The target is small ribosomal subunit protein bS16 from Roseiflexus castenholzii.

Target sequence: MVTIRLRRTGKTKKPSYRLVVADSRAPRDGRFIEIVGHYNPVRQPKELNVKADRVRYWLGVGAQPSETVVRLLKQVGVLDADGKPAPVTPIEG

Starting antibody Fv, with heavy (HC) and light (LC) chains each numbered sequentially: VH: EVQLVQSGAEVKKPGESLKISCKGSGYSLIDYFVGWVRQMPGKGLEWMGIIYMRISYIRYSPSFQGQVTISADKSITTAYLQWSSLKASDTAMYYCARGMGGEETWTLDLWGQGTLVTVSS VL: DIVMTQTPLSSPVTLGQPASISCRSSQSLDEFYGGDFLSWLQQRPGQPPRLLIYEVSNRASGVPDRFSGSGAGTDFTLKISRVEAEDVGVYYCMQSLEVPITFGGGTKVEIK

All structures here are predictions, and every verdict on binding is computed from them rather than measured.

## Trial 1: LC Gly35

LC Gly35→Met adds a long, nonpolar side chain to CDR-L1. The parent, meaning the best design so far, is the starting Fv, which has no reliable placement on the target and thus no assignable contacts. The replacement is predicted to be harmful and is dropped. The variant's placement is also uncertain, so contacts cannot explain the result.

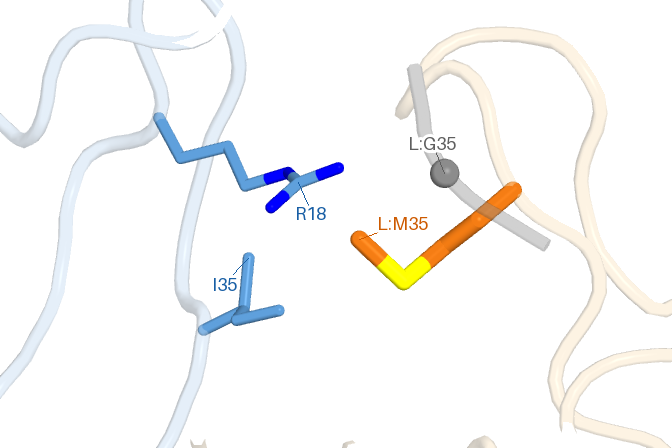
LC Gly35→Met with target Arg18 and Ile35, showing the old residue in gray, the new in orange and the target's residues in blue. In every panel, a dashed line is a polar contact in that particular model; the discussion ignores those that don't recur across predictions.

## Trial 2: HC Tyr57 and Arg59

In CDR-H2, HC Tyr57→Leu removes an aromatic ring and its hydroxyl, while HC Arg59→Lys keeps a positive charge on a smaller group. The pair ranks lower, and the parent stays. Neither design docks convincingly, and the two effects cannot be separated.

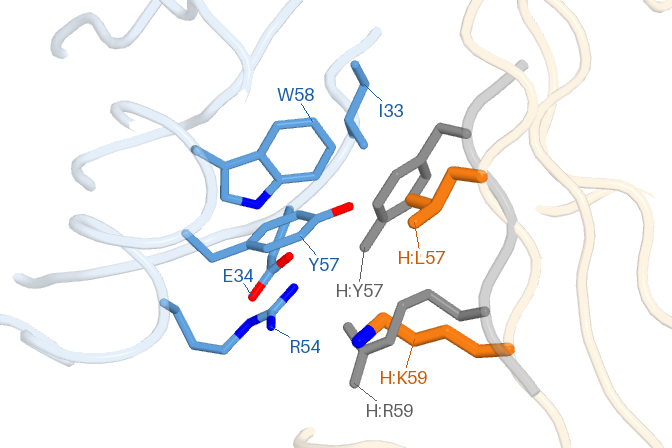
HC Tyr57→Leu and Arg59→Lys with target Ile33, Glu34, Arg54, Tyr57 and Trp58.

## Trial 3: LC Glu31

LC Glu31→Lys reverses a charge in CDR-L1, at a residue with no established partner. This is predicted to weaken binding and is not kept. Added positive charge may suit an arginine-rich target poorly, though there is no dependable pose to support that inference.

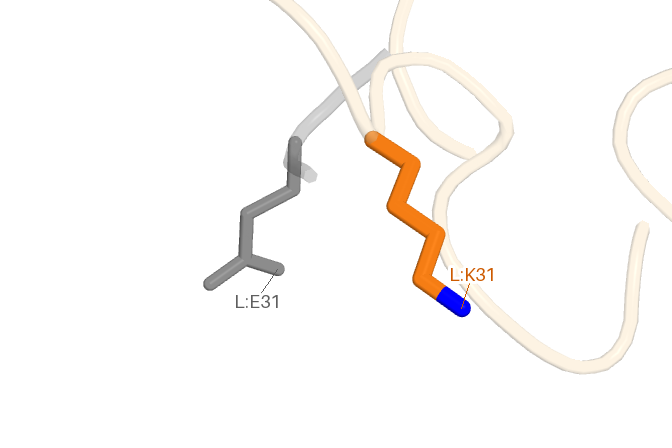
LC Glu31→Lys, with the parent overlaid on the new pose and no target residue near enough to draw.

## Trial 4: HC Arg54, Gly101 and Thr107

HC Arg54→Ser removes a positive charge from CDR-H2. In CDR-H3, HC Gly101→Pro restricts the backbone and HC Thr107→Asp adds an acid. The modelled interaction gets weaker, so the parent is retained. The binding geometry is unresolved, but making the binder more negative is evidently not sufficient.

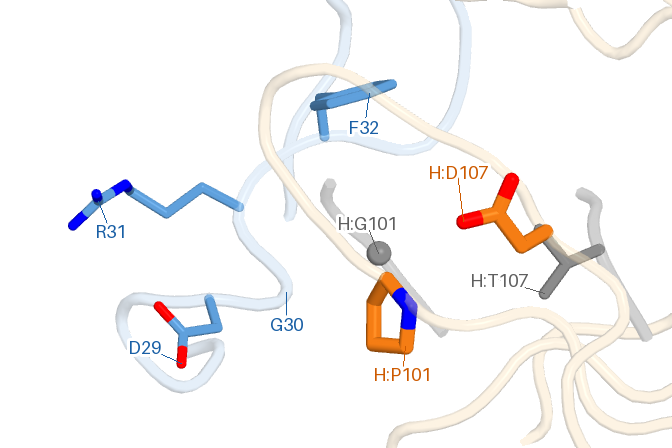
HC Gly101→Pro and Thr107→Asp with target Asp29, Gly30, Arg31 and Phe32.

## Trial 5: HC Arg54 and LC Glu98

HC Arg54→Lys in CDR-H2 and LC Glu98→Asp in CDR-L3 both preserve charge while shortening its reach. Together they are predicted to be deleterious and are discarded. No trustworthy contacts show why, although even conservative replacements alter hydrogen-bonding geometry.

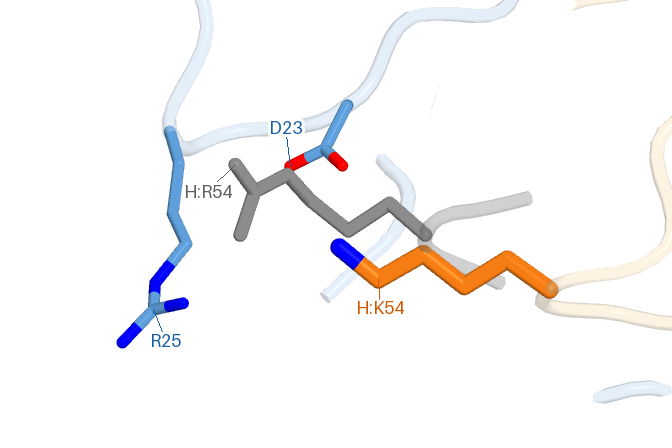
HC Arg54→Lys with target Asp23 and Arg25.

## Trial 6: LC Gly35

LC Gly35→Asp puts a short, acidic side chain on the CDR-L1 glycine. It ranks below the parent and is set aside. Since both methionine and aspartate are unfavorable alone, this loop may prefer glycine's small size or backbone freedom, at least in this parent. The pose is too uncertain to confirm that.

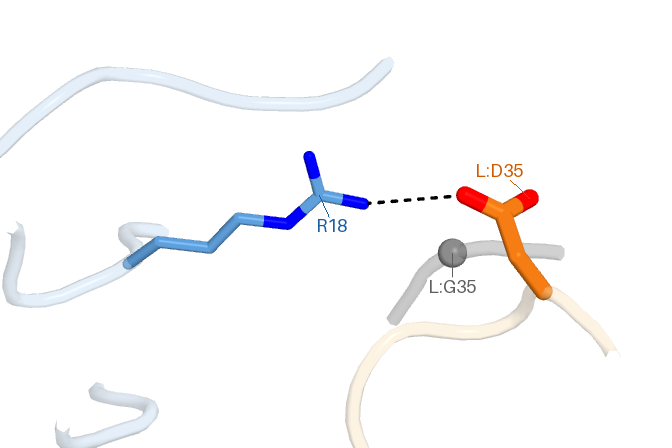
LC Gly35→Asp with target Arg18.

## Trial 7: HC Arg59 and Gly101, LC Tyr33

HC Arg59→Tyr and HC Gly101→Trp add aromatic rings to CDR-H2 and CDR-H3, while LC Tyr33→His puts a smaller, more polar ring in CDR-L1. The combination is predicted to be harmful, and the parent stands. With no settled pose, the loss cannot be traced to any one residue.

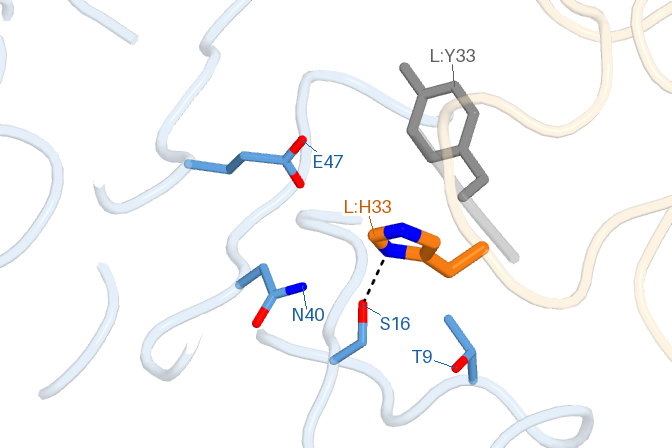
LC Tyr33→His with target Thr9, Ser16, Asn40 and Glu47, the parent overlaid on the new pose.

## Trial 8: HC Trp106 and LC Gly35

HC Trp106→Tyr reduces a bulky CDR-H3 side chain and comes with LC Gly35→Asp in CDR-L1. The pair is predicted to be neutral and is not adopted. Because the aspartate alone ranks lower in trial 6, the tyrosine appears to offset its cost, though no reliable contacts reveal how.

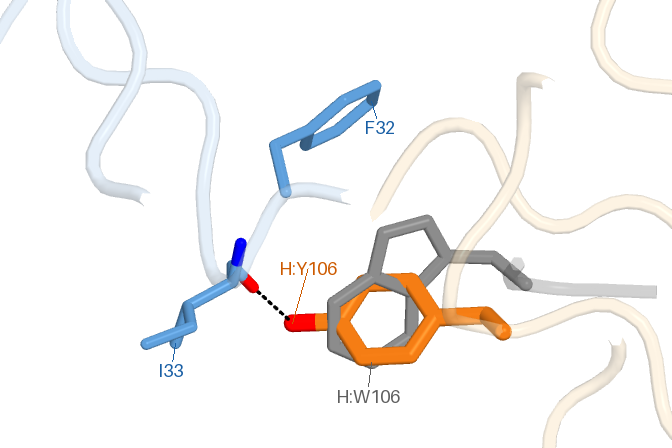
HC Trp106→Tyr with target Phe32 and Ile33.

## Trial 9: HC Asp31, Gly101 and Gly102

HC Asp31→Glu lengthens an acid in CDR-H1, while HC Gly101→Leu and HC Gly102→Trp add nonpolar bulk to CDR-H3. The design ranks slightly lower, leaving the parent in place. The extra hydrophobic surface brings no well-defined pose, and the small decline is unexplained.

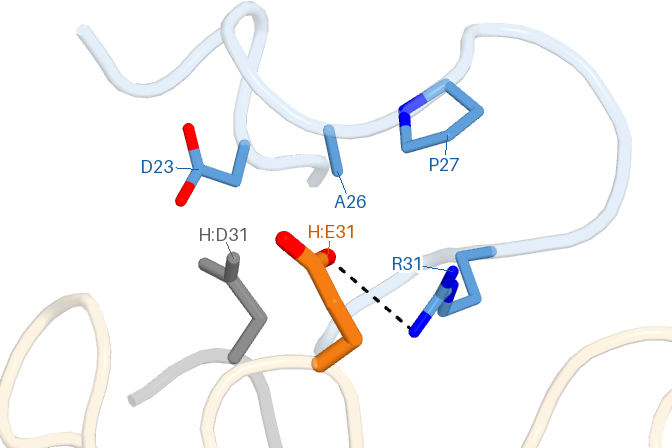
HC Asp31→Glu with target Asp23, Ala26, Pro27 and Arg31.

## Trial 10: HC Phe33

HC Phe33→Leu exchanges a flat CDR-H1 ring, whose contacts are unknown, for a smaller, branched side chain. The replacement is predicted to strengthen binding, and this design becomes the parent.

The Fv now has a pose that can be interpreted, with HC Leu33 just grazing target Phe32 and Ile33. Such light contact suggests that the benefit is one of fit: leucine may keep this spot nonpolar while leaving room for neighboring loops to settle against the target.

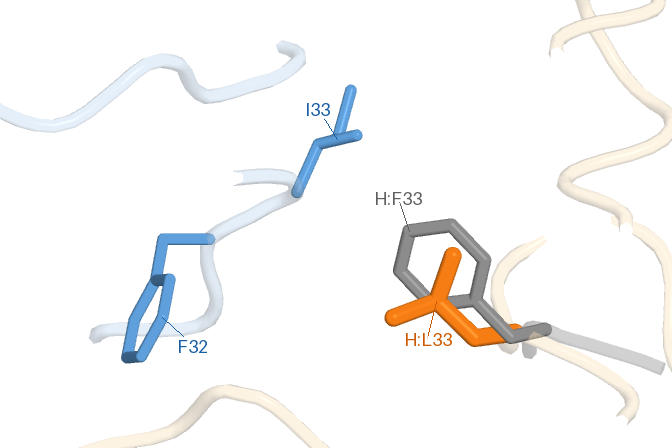
HC Phe33→Leu with target Phe32 and Ile33.

## Trial 11: HC Met53 and LC Asp36

HC Met53→Ile introduces a branched side chain in CDR-H2, and LC Asp36→Asn removes a charge from CDR-L1. Neither old residue touches the target consistently. The modelled interaction gets stronger, and both replacements are carried forward.

The new residues make no lasting target contact either. Elsewhere, target Asp23 loses its hydrogen bond with HC Tyr52 and its salt bridge with HC Arg54, and HC Ile55 no longer rests against target Val2. These losses do not explain the gain. An indirect effect on loop shape is possible, from either replacement or both.

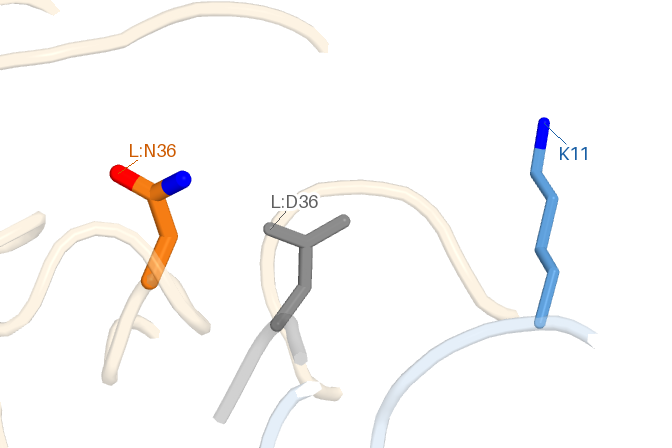
LC Asp36→Asn with target Lys11.

## Trial 12: HC Asp31

HC Asp31→Gln puts a longer, uncharged amide in CDR-H1, where the aspartate lies against the target loop residues Ala26 and Pro27. The replacement is predicted to be harmless but offers no advantage, so the parent stays.

HC Gln31 keeps the contact with target Ala26, hydrogen-bonds to the backbone of target Arg25, and uses its own backbone to bond with target Arg31. The hydrogen bond from HC Tyr52 and the salt bridge from HC Arg54 to target Asp23 return, and HC Met100 meets target Phe32. The added polar contacts may only repay the cost of displacing water and ordering side chains.

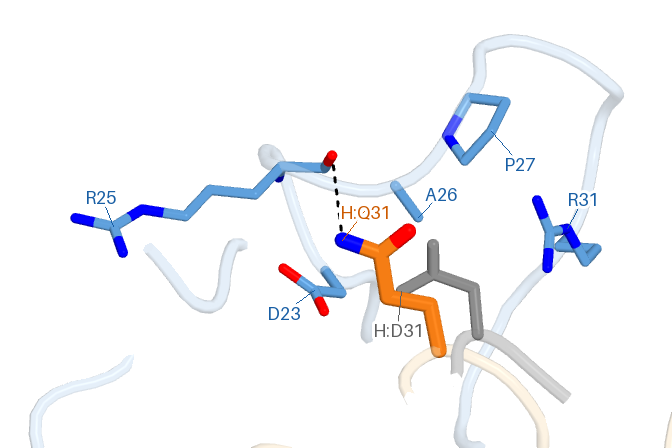
HC Asp31→Gln with target Asp23, Arg25, Ala26, Pro27 and Arg31.

## Trial 13: HC Tyr52 and Glu104

HC Tyr52→Leu removes a CDR-H2 ring that lies against target Asp23 and Ile33, both in strands. HC Glu104→Trp enlarges a CDR-H3 residue that only brushes target Phe32. This variant ranks far lower and is dropped.

The Fv can no longer be placed reliably. Leucine may fail to cover the strand surface as tyrosine does, tryptophan may crowd the area around target Phe32, or both may contribute.

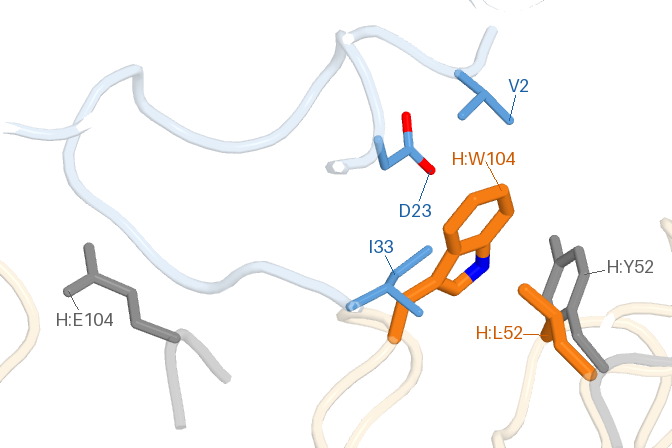
HC Tyr52→Leu and Glu104→Trp with target Val2, Asp23 and Ile33, the parent overlaid on the new pose.

## Trial 14: HC Arg54

HC Arg54→Ser shortens a CDR-H2 residue that leans on target Arg25, with the two positive charges close together. The replacement is predicted to be deleterious, so arginine is retained.

HC Ser54 hydrogen-bonds to target Asp23, and the CDR-H1 contacts shift. HC Asp31 gains a salt bridge to target Arg25 and a backbone hydrogen bond to target Arg31, but leaves target Ala26 and approaches the like-charged target Asp23. HC Tyr32 loses its hydrogen bond to target Arg31. Arginine's packing, and the loop arrangement that comes with it, may outweigh its apparent repulsion. Trials 4 and 5 fit a preference for arginine, although neither isolates it.

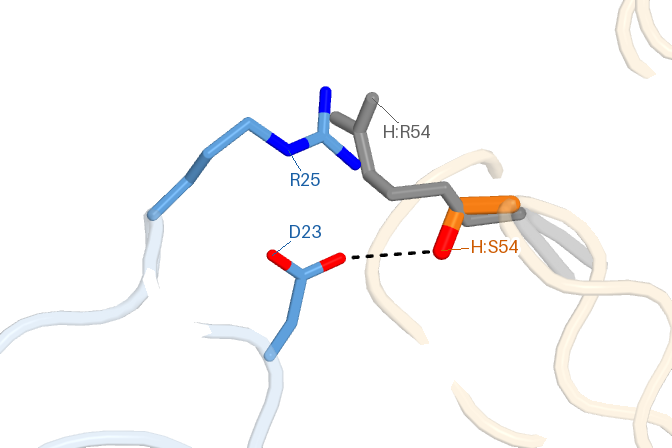
HC Arg54→Ser with target Asp23 and Arg25.

## Trial 15: HC Leu33, Glu103 and Glu104

HC Leu33→Phe restores the original CDR-H1 ring where leucine skims target Phe32 and Ile33. In CDR-H3, HC Glu103→Ile removes one acid and HC Glu104→Asp shortens another, both in marginal contact with target Phe32. The set is predicted to weaken binding greatly and is rejected.

No dependable pose survives. The return of phenylalanine is a plausible cause given trial 10, but the CDR-H3 replacements may share responsibility.

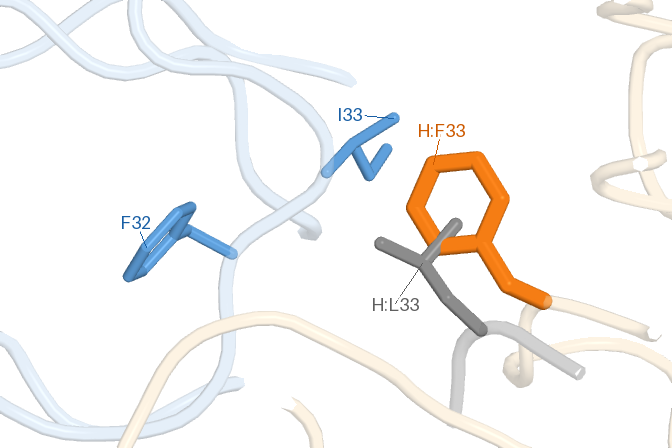
HC Leu33→Phe with target Phe32 and Ile33.

## Trial 16: HC Glu104 and Trp106, LC Phe32

HC Glu104→Ser and HC Trp106→Gly trim two CDR-H3 residues that scarcely reach target Phe32. LC Phe32→Tyr adds a hydroxyl to a CDR-L1 ring lying against target His38, Asn49 and Lys51. Together they are predicted to be beneficial, and all three enter the parent.

HC Ser104 lightly touches target Phe32 and Ile35, while HC Gly106 has no consistent partner. LC Tyr32 stays against target Asn49 and Lys51 but leaves target His38. Two unchanged neighbors gain polar contacts: HC Glu103 forms a salt bridge with target Arg18, and LC Tyr33 hydrogen-bonds to target Lys51. A slimmer, more flexible CDR-H3 may help them reach these basic residues, though no single replacement can be credited.

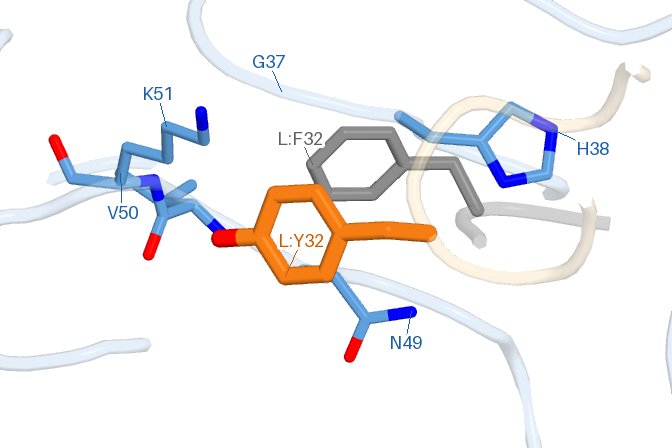
LC Phe32→Tyr with target Gly37, His38, Asn49, Val50 and Lys51.

## Trial 17: HC Arg59 and Gly102

HC Arg59→Trp removes a CDR-H2 positive charge that sits near target Arg54, in a helix. HC Gly102→Tyr adds a ring where CDR-H3 glances past target Arg7, Arg18, Gly30 and Phe32. The modelled interaction gets much weaker, and the parent is kept.

The variant has no credible docking arrangement. Tyrosine may lack room at a glycine already bordered by target residues, or tryptophan may fit poorly in CDR-H2. Any relief of charge repulsion is not enough to compensate.

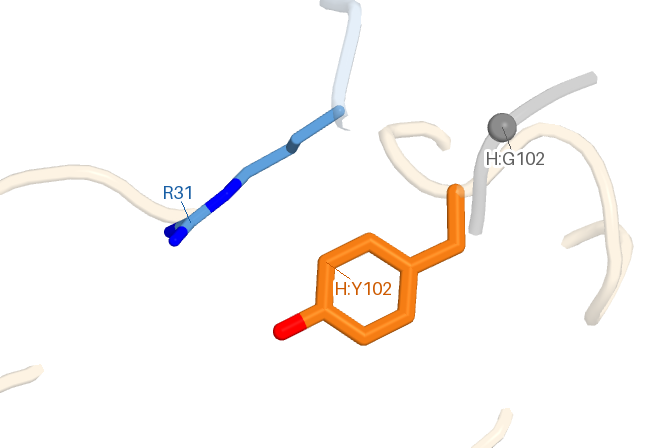
HC Gly102→Tyr with target Arg31, the parent overlaid on the new pose.

## The resulting design

The best design is that of trial 16. It carries HC Phe33→Leu, Met53→Ile, Glu104→Ser and Trp106→Gly, together with LC Phe32→Tyr and Asp36→Asn. It ranks far higher than the start, and its interface is predicted with moderate confidence.

Final sequence: VH: EVQLVQSGAEVKKPGESLKISCKGSGYSLIDYLVGWVRQMPGKGLEWMGIIYIRISYIRYSPSFQGQVTISADKSITTAYLQWSSLKASDTAMYYCARGMGGESTGTLDLWGQGTLVTVSS VL: DIVMTQTPLSSPVTLGQPASISCRSSQSLDEYYGGNFLSWLQQRPGQPPRLLIYEVSNRASGVPDRFSGSGAGTDFTLKISRVEAEDVGVYYCMQSLEVPITFGGGTKVEIK

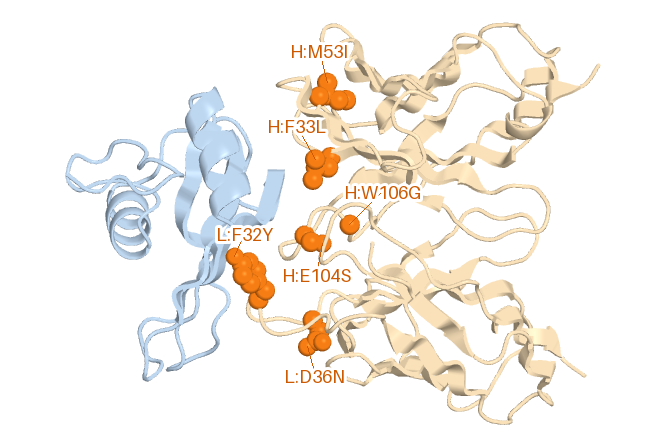
The whole final complex, with the target in pale blue, the binder in pale orange and side chains that differ from the start as orange spheres.

## What the predictions favor

The predictions favor aromatic side chains spread over the target's strands and adjoining helix. Tyrosine suits this mixed surface because it can both pack and hydrogen-bond. In CDR-H2, HC Tyr52 covers target Asp23 and Ile33. HC Tyr57 lies against target Ile33, Tyr57 and Trp58 and hydrogen-bonds to target Glu34 and Arg54, while nonpolar HC Ile55 also meets target Trp58.

In CDR-L1, LC Tyr32 rests on target Asn49 and Lys51, and LC Phe37 on target Arg18 and Ile35. LC Tyr33 spans target Ile35, Val36, Gly37 and Lys51, hydrogen-bonding to that lysine and, through its backbone, to target Arg18.

An acid at HC position 103 complements target Arg18. The target's loop is met by HC Asp31 at Ala26 and by HC Tyr32 at Arg31. Arginine is preferred to serine at HC position 54, where it lies along target Asp23 and Arg25 despite the nearby like charge.

Around target Phe32, the predictions favor modest size. Leucine over phenylalanine at HC position 33 is the only gain from a lone replacement, while small residues at HC positions 104 and 106 have support only as part of a group. Lysine at LC position 31 and methionine or aspartate at LC position 35 are each disfavored in the starting Fv. Replacing HC Tyr52, Tyr57, Arg59, Gly101, Gly102 or Glu103, or LC Tyr33, also calls for caution: every design that does so ranks lower, although each carries other replacements too.